Interviewer: The target is a GIY-YIG domain-containing protein from a Calditrichota bacterium: MQTKKEIKEAYKSLRFRAGIFQIKNTLHERIYLQTTTDLDRAFNADLFKLNAGMHPNKLLQKDWNELGASNFEMTSYDELAVKDTLSPAEIQQELRALLEMHISELKNTEKLVY

The starting antibody Fv, numbered sequentially along each chain, is: VH: EVQLVESGGGLVQPKGSLKLSCAASGFTFSKRWMNWVRQAPGKGLEWVARIINKDNNYVTYYADSVKDRFTISRDDSQSMLYLQMNNLKTEDTAMYYCVRMDGAYWGQGTSVTVSS VL: DIQMTQSPASLSASVGETVTITCRASGNIDDDLAWFQQKQGKSPQLLVYNANLLEDGVPSRFSGSGSGTQYSLKINSLQPEDFGSYYCQHVDESSITFGGGTKLEIK

Backbone model:
Amino acid sequence: MQTKKEIKEAYKSLRFRAGIFQIKNTLHERIYLQTTTDLDRAFNADLFKLNAGMHPNKLLQKDWNELGASNFEMTSYDELAVKDTLSPAEIQQELRALLEMHISELKNTEKLVY
Amino acid sequence: EVQLVESGGGLVQPKGSLKLSCAASGFTFSKRWMNWVRQAPGKGLEWVARIINKDNNYVTYYADSVKDRFTISRDDSQSMLYLQMNNLKTEDTAMYYCVRMDGAYWGQGTSVTVSS
Amino acid sequence: DIQMTQSPASLSASVGETVTITCRASGNIDDDLAWFQQKQGKSPQLLVYNANLLEDGVPSRFSGSGSGTQYSLKINSLQPEDFGSYYCQHVDESSITFGGGTKLEIK
Repeated sequence: MQTKKEIKEAYKSLRFRAGIFQIKNTLHERIYLQTTTDLDRAFNADLFKLNAGMHPNKLLQKDWNELGASNFEMTSYDELAVKDTLSPAEIQQELRALLEMHISELKNTEKLVY
Repeated sequence: EVQLVESGGGLVQPKGSLKLSCAASGFTFSKRWMNWVRQAPGKGLEWVARIINKDNNYVTYYADSVKDRFTISRDDSQSMLYLQMNNLKTEDTAMYYCVRMDGAYWGQGTSVTVSS
Repeated sequence: DIQMTQSPASLSASVGETVTITCRASGNIDDDLAWFQQKQGKSPQLLVYNANLLEDGVPSRFSGSGSGTQYSLKINSLQPEDFGSYYCQHVDESSITFGGGTKLEIK
């Protein structure tokens, strides 16, 4: 019979996959990267905002309106290795650092970025 | 220049009906999601209804306070947004605003007064 | 449904002061929050979207901050044209929720 501590530890290990997701304009070869705490559901909020015309990235929103959803690909870009001891705030700090690293790499290789 | 111009407000008795219009210009209306938002005298802002675009099947959403009494609709060929208001109540008294989904553009509003 | 609790309901301040208005959500809204200004007799105007991004044409003395369930609008060096009402807003797939509003009066 599992103890209450063992049940709590198992629940903590069922964390969602945190990482970086990508929205790629396949026509112009331009990449949008953003953090998520749940890669398996990464696009729901952004897809809603894009369809609603209220995405915070104005250039991405403009291209979405002009080209339509079929010219974009939405994929996982990287996954953050999350330690059980990280707080929600620490996870956000790690995600921002990971995002910054990837954006810098794209710019250093002269890729188009949103 | 983006413009949203509401019309059709006025004085109406309880249980009566009224239809509001909003004329849109300066943007591709048919691609935009639209909302109605109202403001009772001296009170805050209250969302009323939303209609999405043709590409997403014109799905509509309503605040609980107006559900089954109000109907939001649009005519993309004329760039018009509508709000049909039936079975009106005194608590429906407000300034009604036509608002684009991104919140960046609001009309000047049209006043509705429901009073016996 | 997410509820938005805005405070204070009213606020008086002098020109040149810094003021802060807060908005608390009943659950995590992931920075999906906007701030609006409404001057008396006028329609609302968008100030801030996505919690901390300024709308084009909005003076830099306005700034938004916060995360999770707690968000703030800060107005540095208050000007006479800043008086009016302020509202926070959260948008989701099926609805829009506004805070109760803050009336800012300039002394």

Designer: All structures and binding effects here are model predictions, and experiments might show something different.

Interviewer: The first step is heavy Asn56Gln, in CDR-H2, where the asparagine has no steady target contact. What happens?

Designer: Predicted affinity increases, and this becomes the baseline. Gln56 just brushes target Asn51. Its extra reach may help, though so faint a contact explains little.

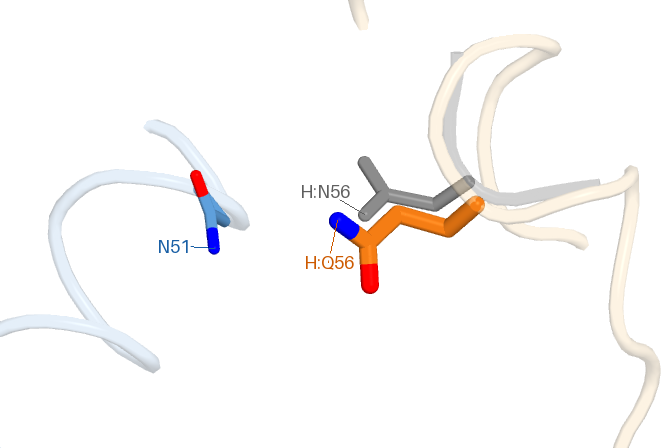
Heavy Asn56Gln near target Asn51, with the old side chain gray, the new one orange and target residues blue. Only one of the repeated predictions is pictured each time, with dashes for its possible hydrogen bonds; the text goes by what most predictions agree on, which may be fewer bonds.

Interviewer: Next is heavy Lys31Asp, in CDR-H1. The lysine hydrogen-bonds to the backbone of target Asn65.

Designer: Computed binding goes down, so the baseline stays. The pose shifts, and Asp31 packs against and hydrogen-bonds to target Ala69 and Ser70. Heavy Arg32 trades the backbone of target Gly53 for that of Asn65, while heavy Trp33 loses its hydrogen bond to target Asn51 and its packing on Ala52. The losses may outweigh the gains.

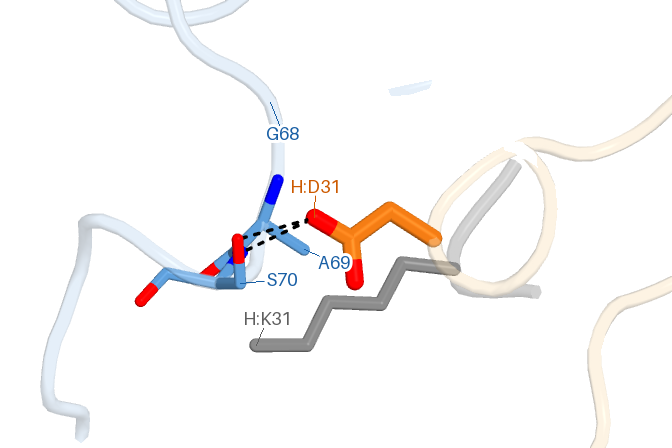
Heavy Lys31Asp by target Gly68, Ala69 and Ser70, with the old binder laid onto the new pose.

Interviewer: What about light Asn50Gln with Glu93Gly? Asn50 in CDR-L2 rests on target Pro56, and Glu93 in CDR-L3 on target Phe48.

Designer: Predicted affinity is far lower, with no reliable pose. Glycine would remove the side chain covering Phe48, and glutamine might crowd Pro56, but the effects can't be separated.

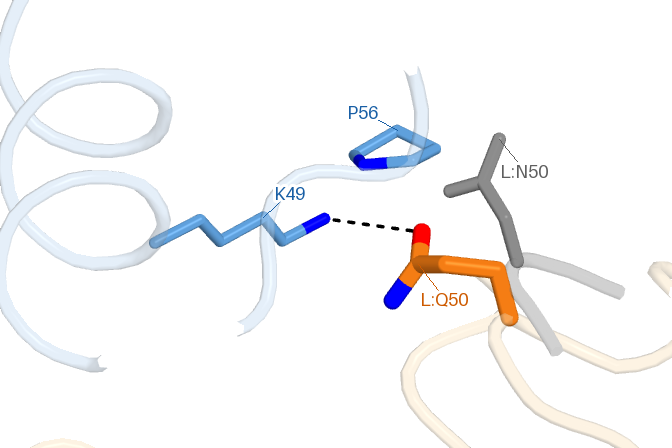
Light Asn50Gln near target Lys49 and Pro56.

Interviewer: And light Val91Pro alone? This CDR-L3 valine sits against target Phe48 and Met54.

Designer: The predicted effect is strongly negative, and the binding mode becomes uncertain. Proline is also nonpolar, but it restricts the backbone, which the loop may not tolerate in these surroundings.

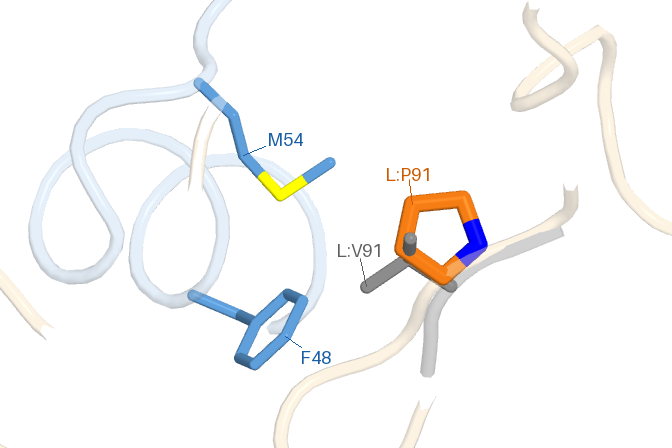
Light Val91Pro, laid onto the baseline pose by target Phe48 and Met54.

Interviewer: Now heavy Lys31Tyr, Arg32Thr and Trp33Phe. Lys31 and Arg32 bond to the target backbone at Asn65 and Gly53. Trp33 lies against target Phe48, Asn51 and Ala52, and bonds to the Asn51 backbone.

Designer: Computed binding goes down sharply, leaving no dependable pose. Threonine lacks arginine's reach, and phenylalanine lacks tryptophan's breadth and ring NH. Any of the swaps could be responsible.

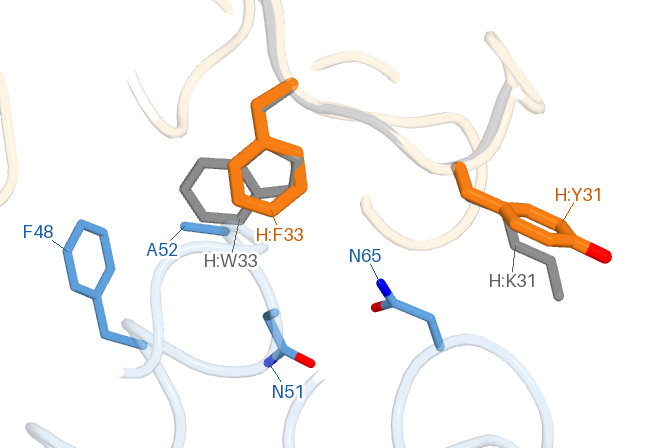
Heavy Trp33Phe and Lys31Tyr, laid onto the baseline pose by target Phe48, Asn51, Ala52 and Asn65.

Interviewer: The next step pairs heavy Lys31Asp with Ala104Arg. Lys31 bonds to target Asn65, while Ala104 in CDR-H3 has no stable contact.

Designer: Predicted affinity is higher, and both swaps enter the baseline. The pose shifts. Asp31 nestles against target Gly68, Ala69 and Ser70, bonding to the Ala69 and Ser70 backbone and the Ser70 side chain. Heavy Arg32 now bonds to the target backbone at Trp64 and Asn65, and heavy Trp33 loses the same contacts as before.

Arg104 packs on target Asn65 and bonds to the backbone of target Gly53, which Arg32 has left. Since Lys31Asp alone lowers predicted affinity, Arg104 makes the difference here, perhaps by filling that vacancy.

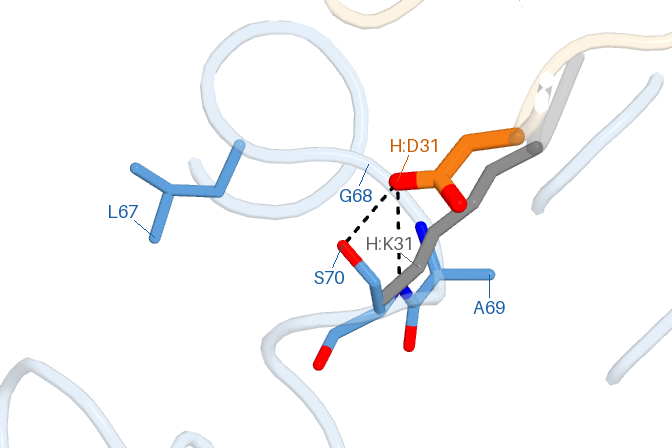
Heavy Lys31Asp by target Leu67 through Ser70, with the old binder laid onto the new pose.

Interviewer: Then come heavy Asp55Ala, light Val91Pro and light Ile96Val. Only Val91 has a steady contact, now with target Phe48.

Designer: Predicted affinity is essentially unchanged, so the baseline stands. Pro91 rests on target Met54 instead, while Ala55 and Val96 make no lasting contact. Light Asp32 loses its packing on Met54, and light Leu53 leaves target Lys58. Proline seems tolerable in this setting.

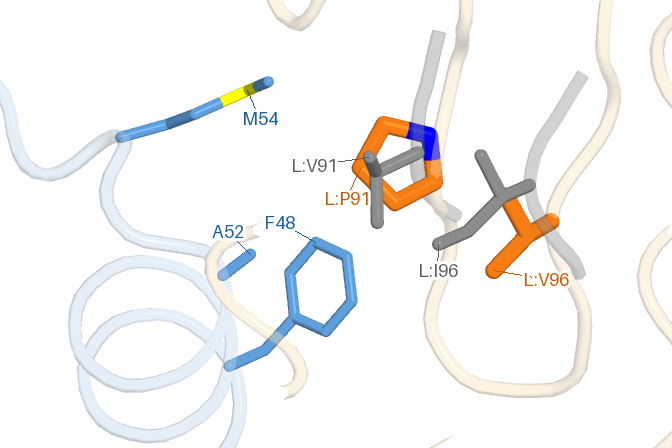
Light Val91Pro and Ile96Val near target Phe48, Ala52 and Met54.

Interviewer: How about heavy Arg100His and Asp102Asn, in CDR-H3? Arg100 bonds to the backbone of target Asn65, and Asp102 pairs backbone to backbone with target Asn51.

Designer: Predicted affinity decreases steeply, and no pose is trustworthy. Histidine may be too short to reach Asn65. Asparagine could keep the backbone bond, but its lost charge might matter too.

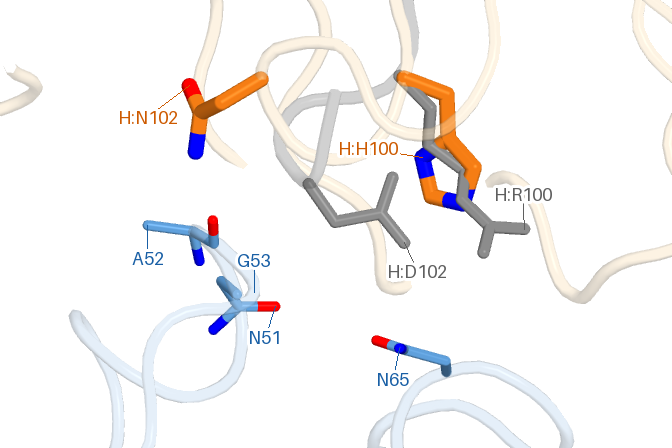
Heavy Asp102Asn and Arg100His, laid onto the baseline pose by target Asn51, Ala52, Gly53 and Asn65.

Interviewer: Take heavy Asp31Gly with light Asn50Val and Val91Thr. Asp31 holds the target's Gly68 to Ser70 loop, Asn50 bonds to the target backbone at Met54 and His55, and Val91 touches target Phe48.

Designer: The predicted effect is heavily negative, with no clear pose. Glycine and valine can't make side-chain hydrogen bonds, and threonine brings a hydroxyl to a nonpolar contact. Each could contribute.

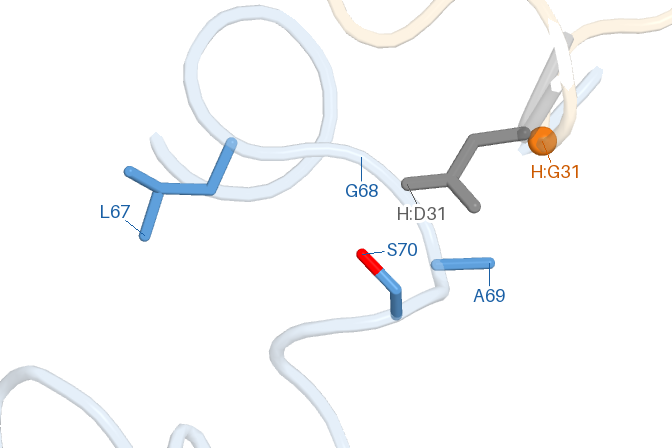
Heavy Asp31Gly, laid onto the baseline pose by target Leu67 through Ser70.

Interviewer: What of heavy Arg100Thr with light Asp32Glu and Tyr49Asp? Arg100 bonds to target Asn65. Asp32 in CDR-L1 forms a salt bridge with target Lys49 and touches Met54, while framework Tyr49 grazes target Gly53.

Designer: Computed binding goes down a long way. Glu32 keeps the Lys49 bridge, and Asp49 gains one with target Lys58. But the pose shifts, Thr100 has no steady partner, and heavy Asp31 loses contacts with target Gly68 and Ala69. The new charge pair and regained heavy Trp33 contacts apparently don't compensate.

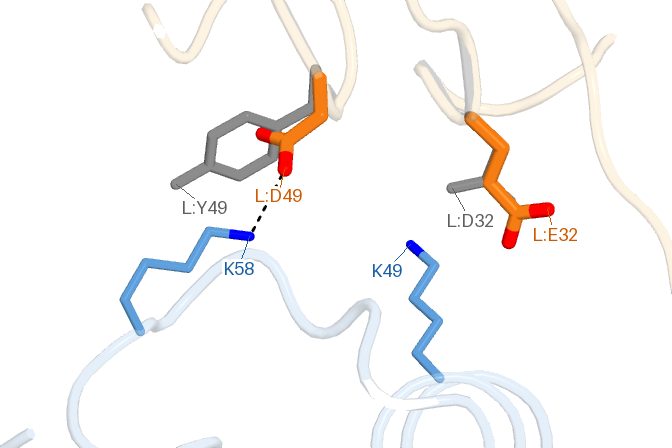
Light Asp32Glu and Tyr49Asp by target Lys49 and Lys58, with the old binder laid onto the new pose.

Interviewer: And heavy Arg32Gln by itself? The arginine bonds to the backbone of target Trp64 and Asn65.

Designer: Predicted affinity is much lower, and the pose is unresolved. This swap isolates Arg32. Its long, positive side chain probably suits the backbone carbonyls at that helix end better than shorter, neutral glutamine.

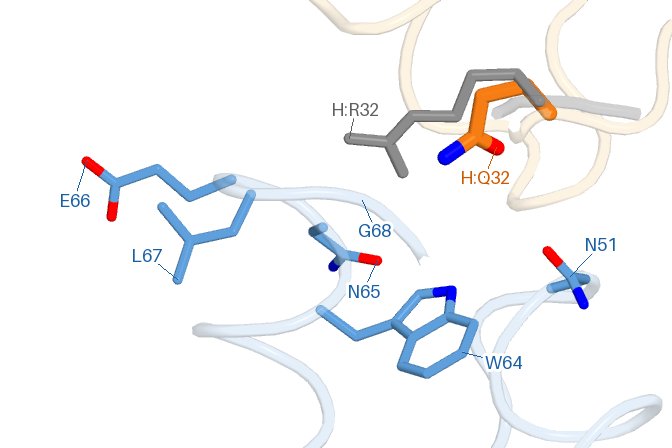
Heavy Arg32Gln, laid onto the baseline pose by target Asn51 and Trp64 through Gly68.

Interviewer: Another step combines heavy Arg32Asp, at that same contact, with light Leu53Ile. Leu53 in CDR-L2 leans on target Lys58.

Designer: Again the predicted effect is strongly negative, without a credible pose. Aspartate can't donate hydrogen bonds to carbonyls, which fits the glutamine result. Isoleucine's share is unknown.

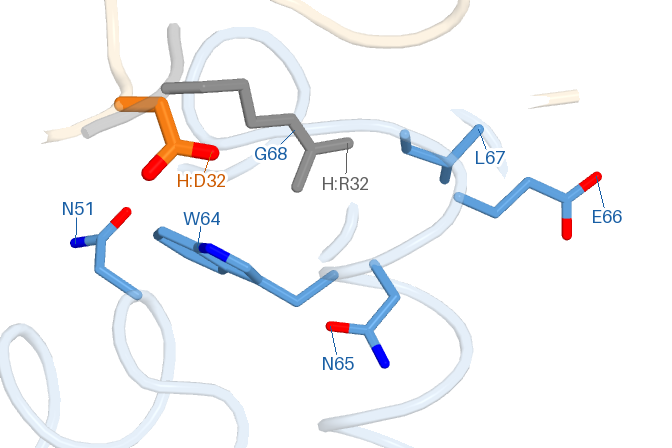
Heavy Arg32Asp, laid onto the baseline pose by target Asn51 and Trp64 through Gly68.

Interviewer: What happens with heavy Asp31Glu and light Tyr49Arg? Asp31 bonds to target Ala69 and Ser70, and Tyr49 only skims target Gly53.

Designer: Predicted affinity decreases greatly, and the binder has no settled placement. Glutamate may overshoot a loop that fits aspartate, or arginine may be repelled by target Lys58.

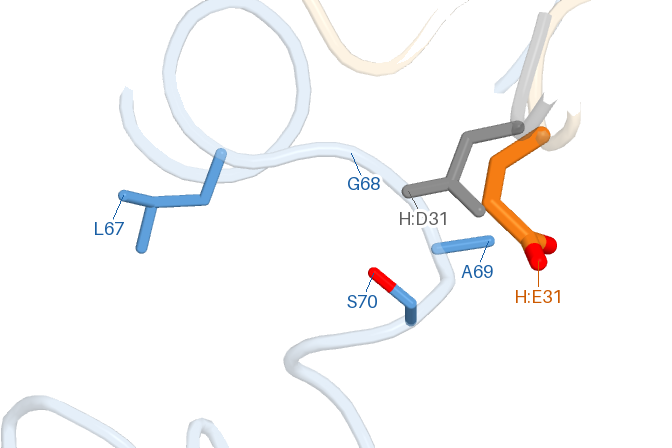
Heavy Asp31Glu, laid onto the baseline pose by target Leu67 through Ser70.

Interviewer: Consider heavy Ile52Leu with light Asn52Asp and Val91Pro. Val91 touches target Phe48, while the others, in CDR-H2 and CDR-L2, have no steady contact.

Designer: Computed binding goes down markedly, with no convincing pose. The contacts don't explain it, and proline has been tolerated in other company.

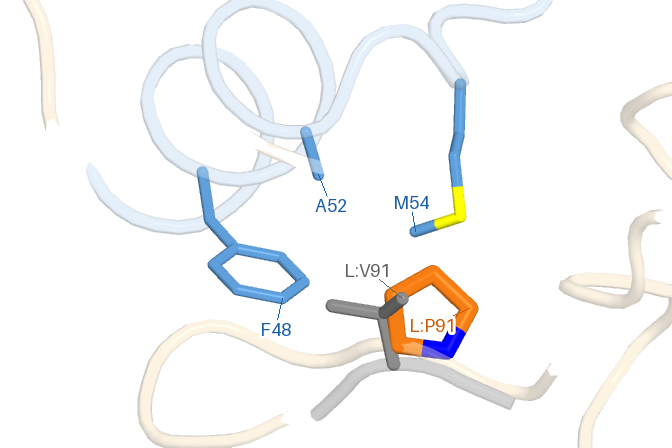
Light Val91Pro, laid onto the baseline pose by target Phe48, Ala52 and Met54.

Interviewer: Next are heavy Met101Val, heavy Asp102Lys and light Asp32Trp. Met101 lies against target Asn51 and Ala52, Asp102 bonds to the Asn51 backbone, and Asp32 pairs with target Lys49.

Designer: Predicted affinity is far lower, and no pose stands out. Valine has less reach, lysine reverses a charge, and tryptophan can't form the salt bridge. The blame can't be divided.

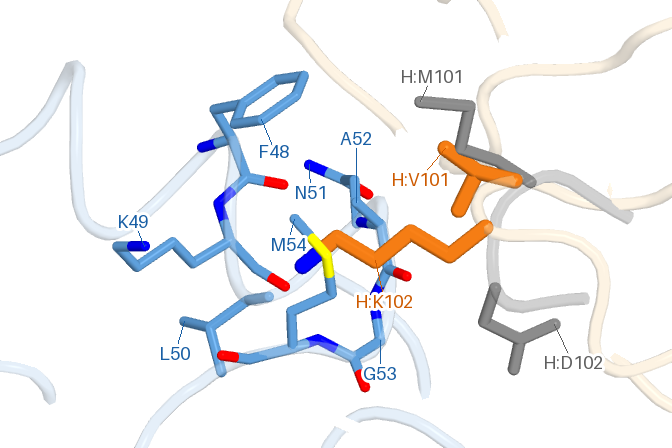
Heavy Asp102Lys and Met101Val, laid onto the baseline pose by target Phe48 through Met54.

Interviewer: And light Asp30Gly, Val91Pro and Ile96Val? Val91 touches target Phe48, while Asp30 in CDR-L1 and Ile96 in CDR-L3 have no stable partner.

Designer: The predicted effect is positive, making this the baseline. Pro91 covers both target Phe48 and Met54, although light Asn50 loses its bond to the Met54 backbone. Gly30 and Val96 form no steady contacts. The earlier step with Pro91 and Val96 leaves predicted affinity level, so adding Gly30 or keeping heavy Asp55 may matter, perhaps through loop shape.

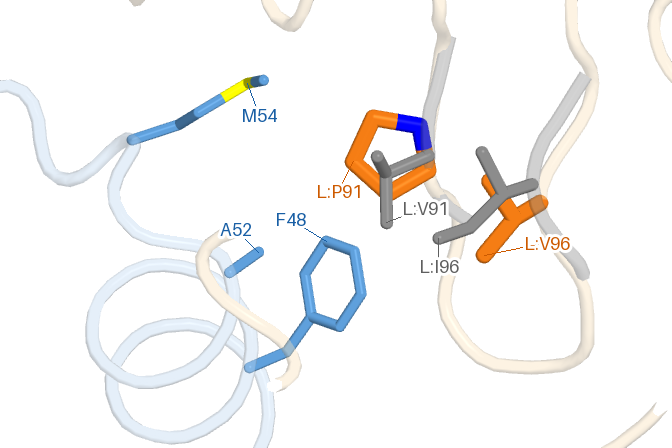
Light Val91Pro and Ile96Val near target Phe48, Ala52 and Met54.

Interviewer: Which design is best overall?

Designer: That one, with much higher predicted affinity than the start and a confidently modelled interface. It carries heavy Lys31Asp, Asn56Gln and Ala104Arg, plus light Asp30Gly, Val91Pro and Ile96Val: VH: EVQLVESGGGLVQPKGSLKLSCAASGFTFSDRWMNWVRQAPGKGLEWVARIINKDQNYVTYYADSVKDRFTISRDDSQSMLYLQMNNLKTEDTAMYYCVRMDGRYWGQGTSVTVSS VL: DIQMTQSPASLSASVGETVTITCRASGNIGDDLAWFQQKQGKSPQLLVYNANLLEDGVPSRFSGSGSGTQYSLKINSLQPEDFGSYYCQHPDESSVTFGGGTKLEIK

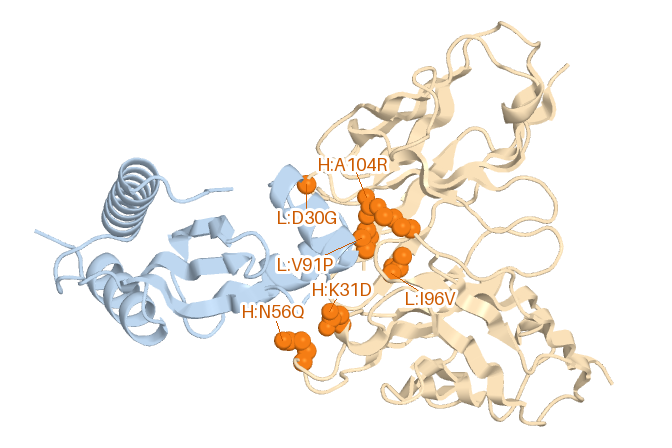
The final complex, with the target pale blue, the binder pale orange and changed side chains as orange spheres.

Interviewer: So what does this target want from a binder?

Designer: The predictions favor hydrogen bonds to its backbone around a nonpolar patch. Heavy position 32 needs arginine for target Trp64 and Asn65. Heavy position 31 suits a short aspartate against target Ala69 and Ser70, provided heavy Arg104 accompanies it. Heavy Trp33 and Met101, with light Pro91 and Glu93, cover target Phe48, and the proline also reaches Met54. Light Asp32 supplies a negative charge for target Lys49, while light Asn50 and heavy Asp102 bond to the target backbone at His55 and Asn51.

The predictions argue against replacing heavy Arg32 and, less certainly because those swaps come in groups, against shortening heavy Arg100 or resizing heavy Asp31. Avoid assuming that light Pro91 helps on its own, or that an added salt bridge is worth disturbing the backbone bonds.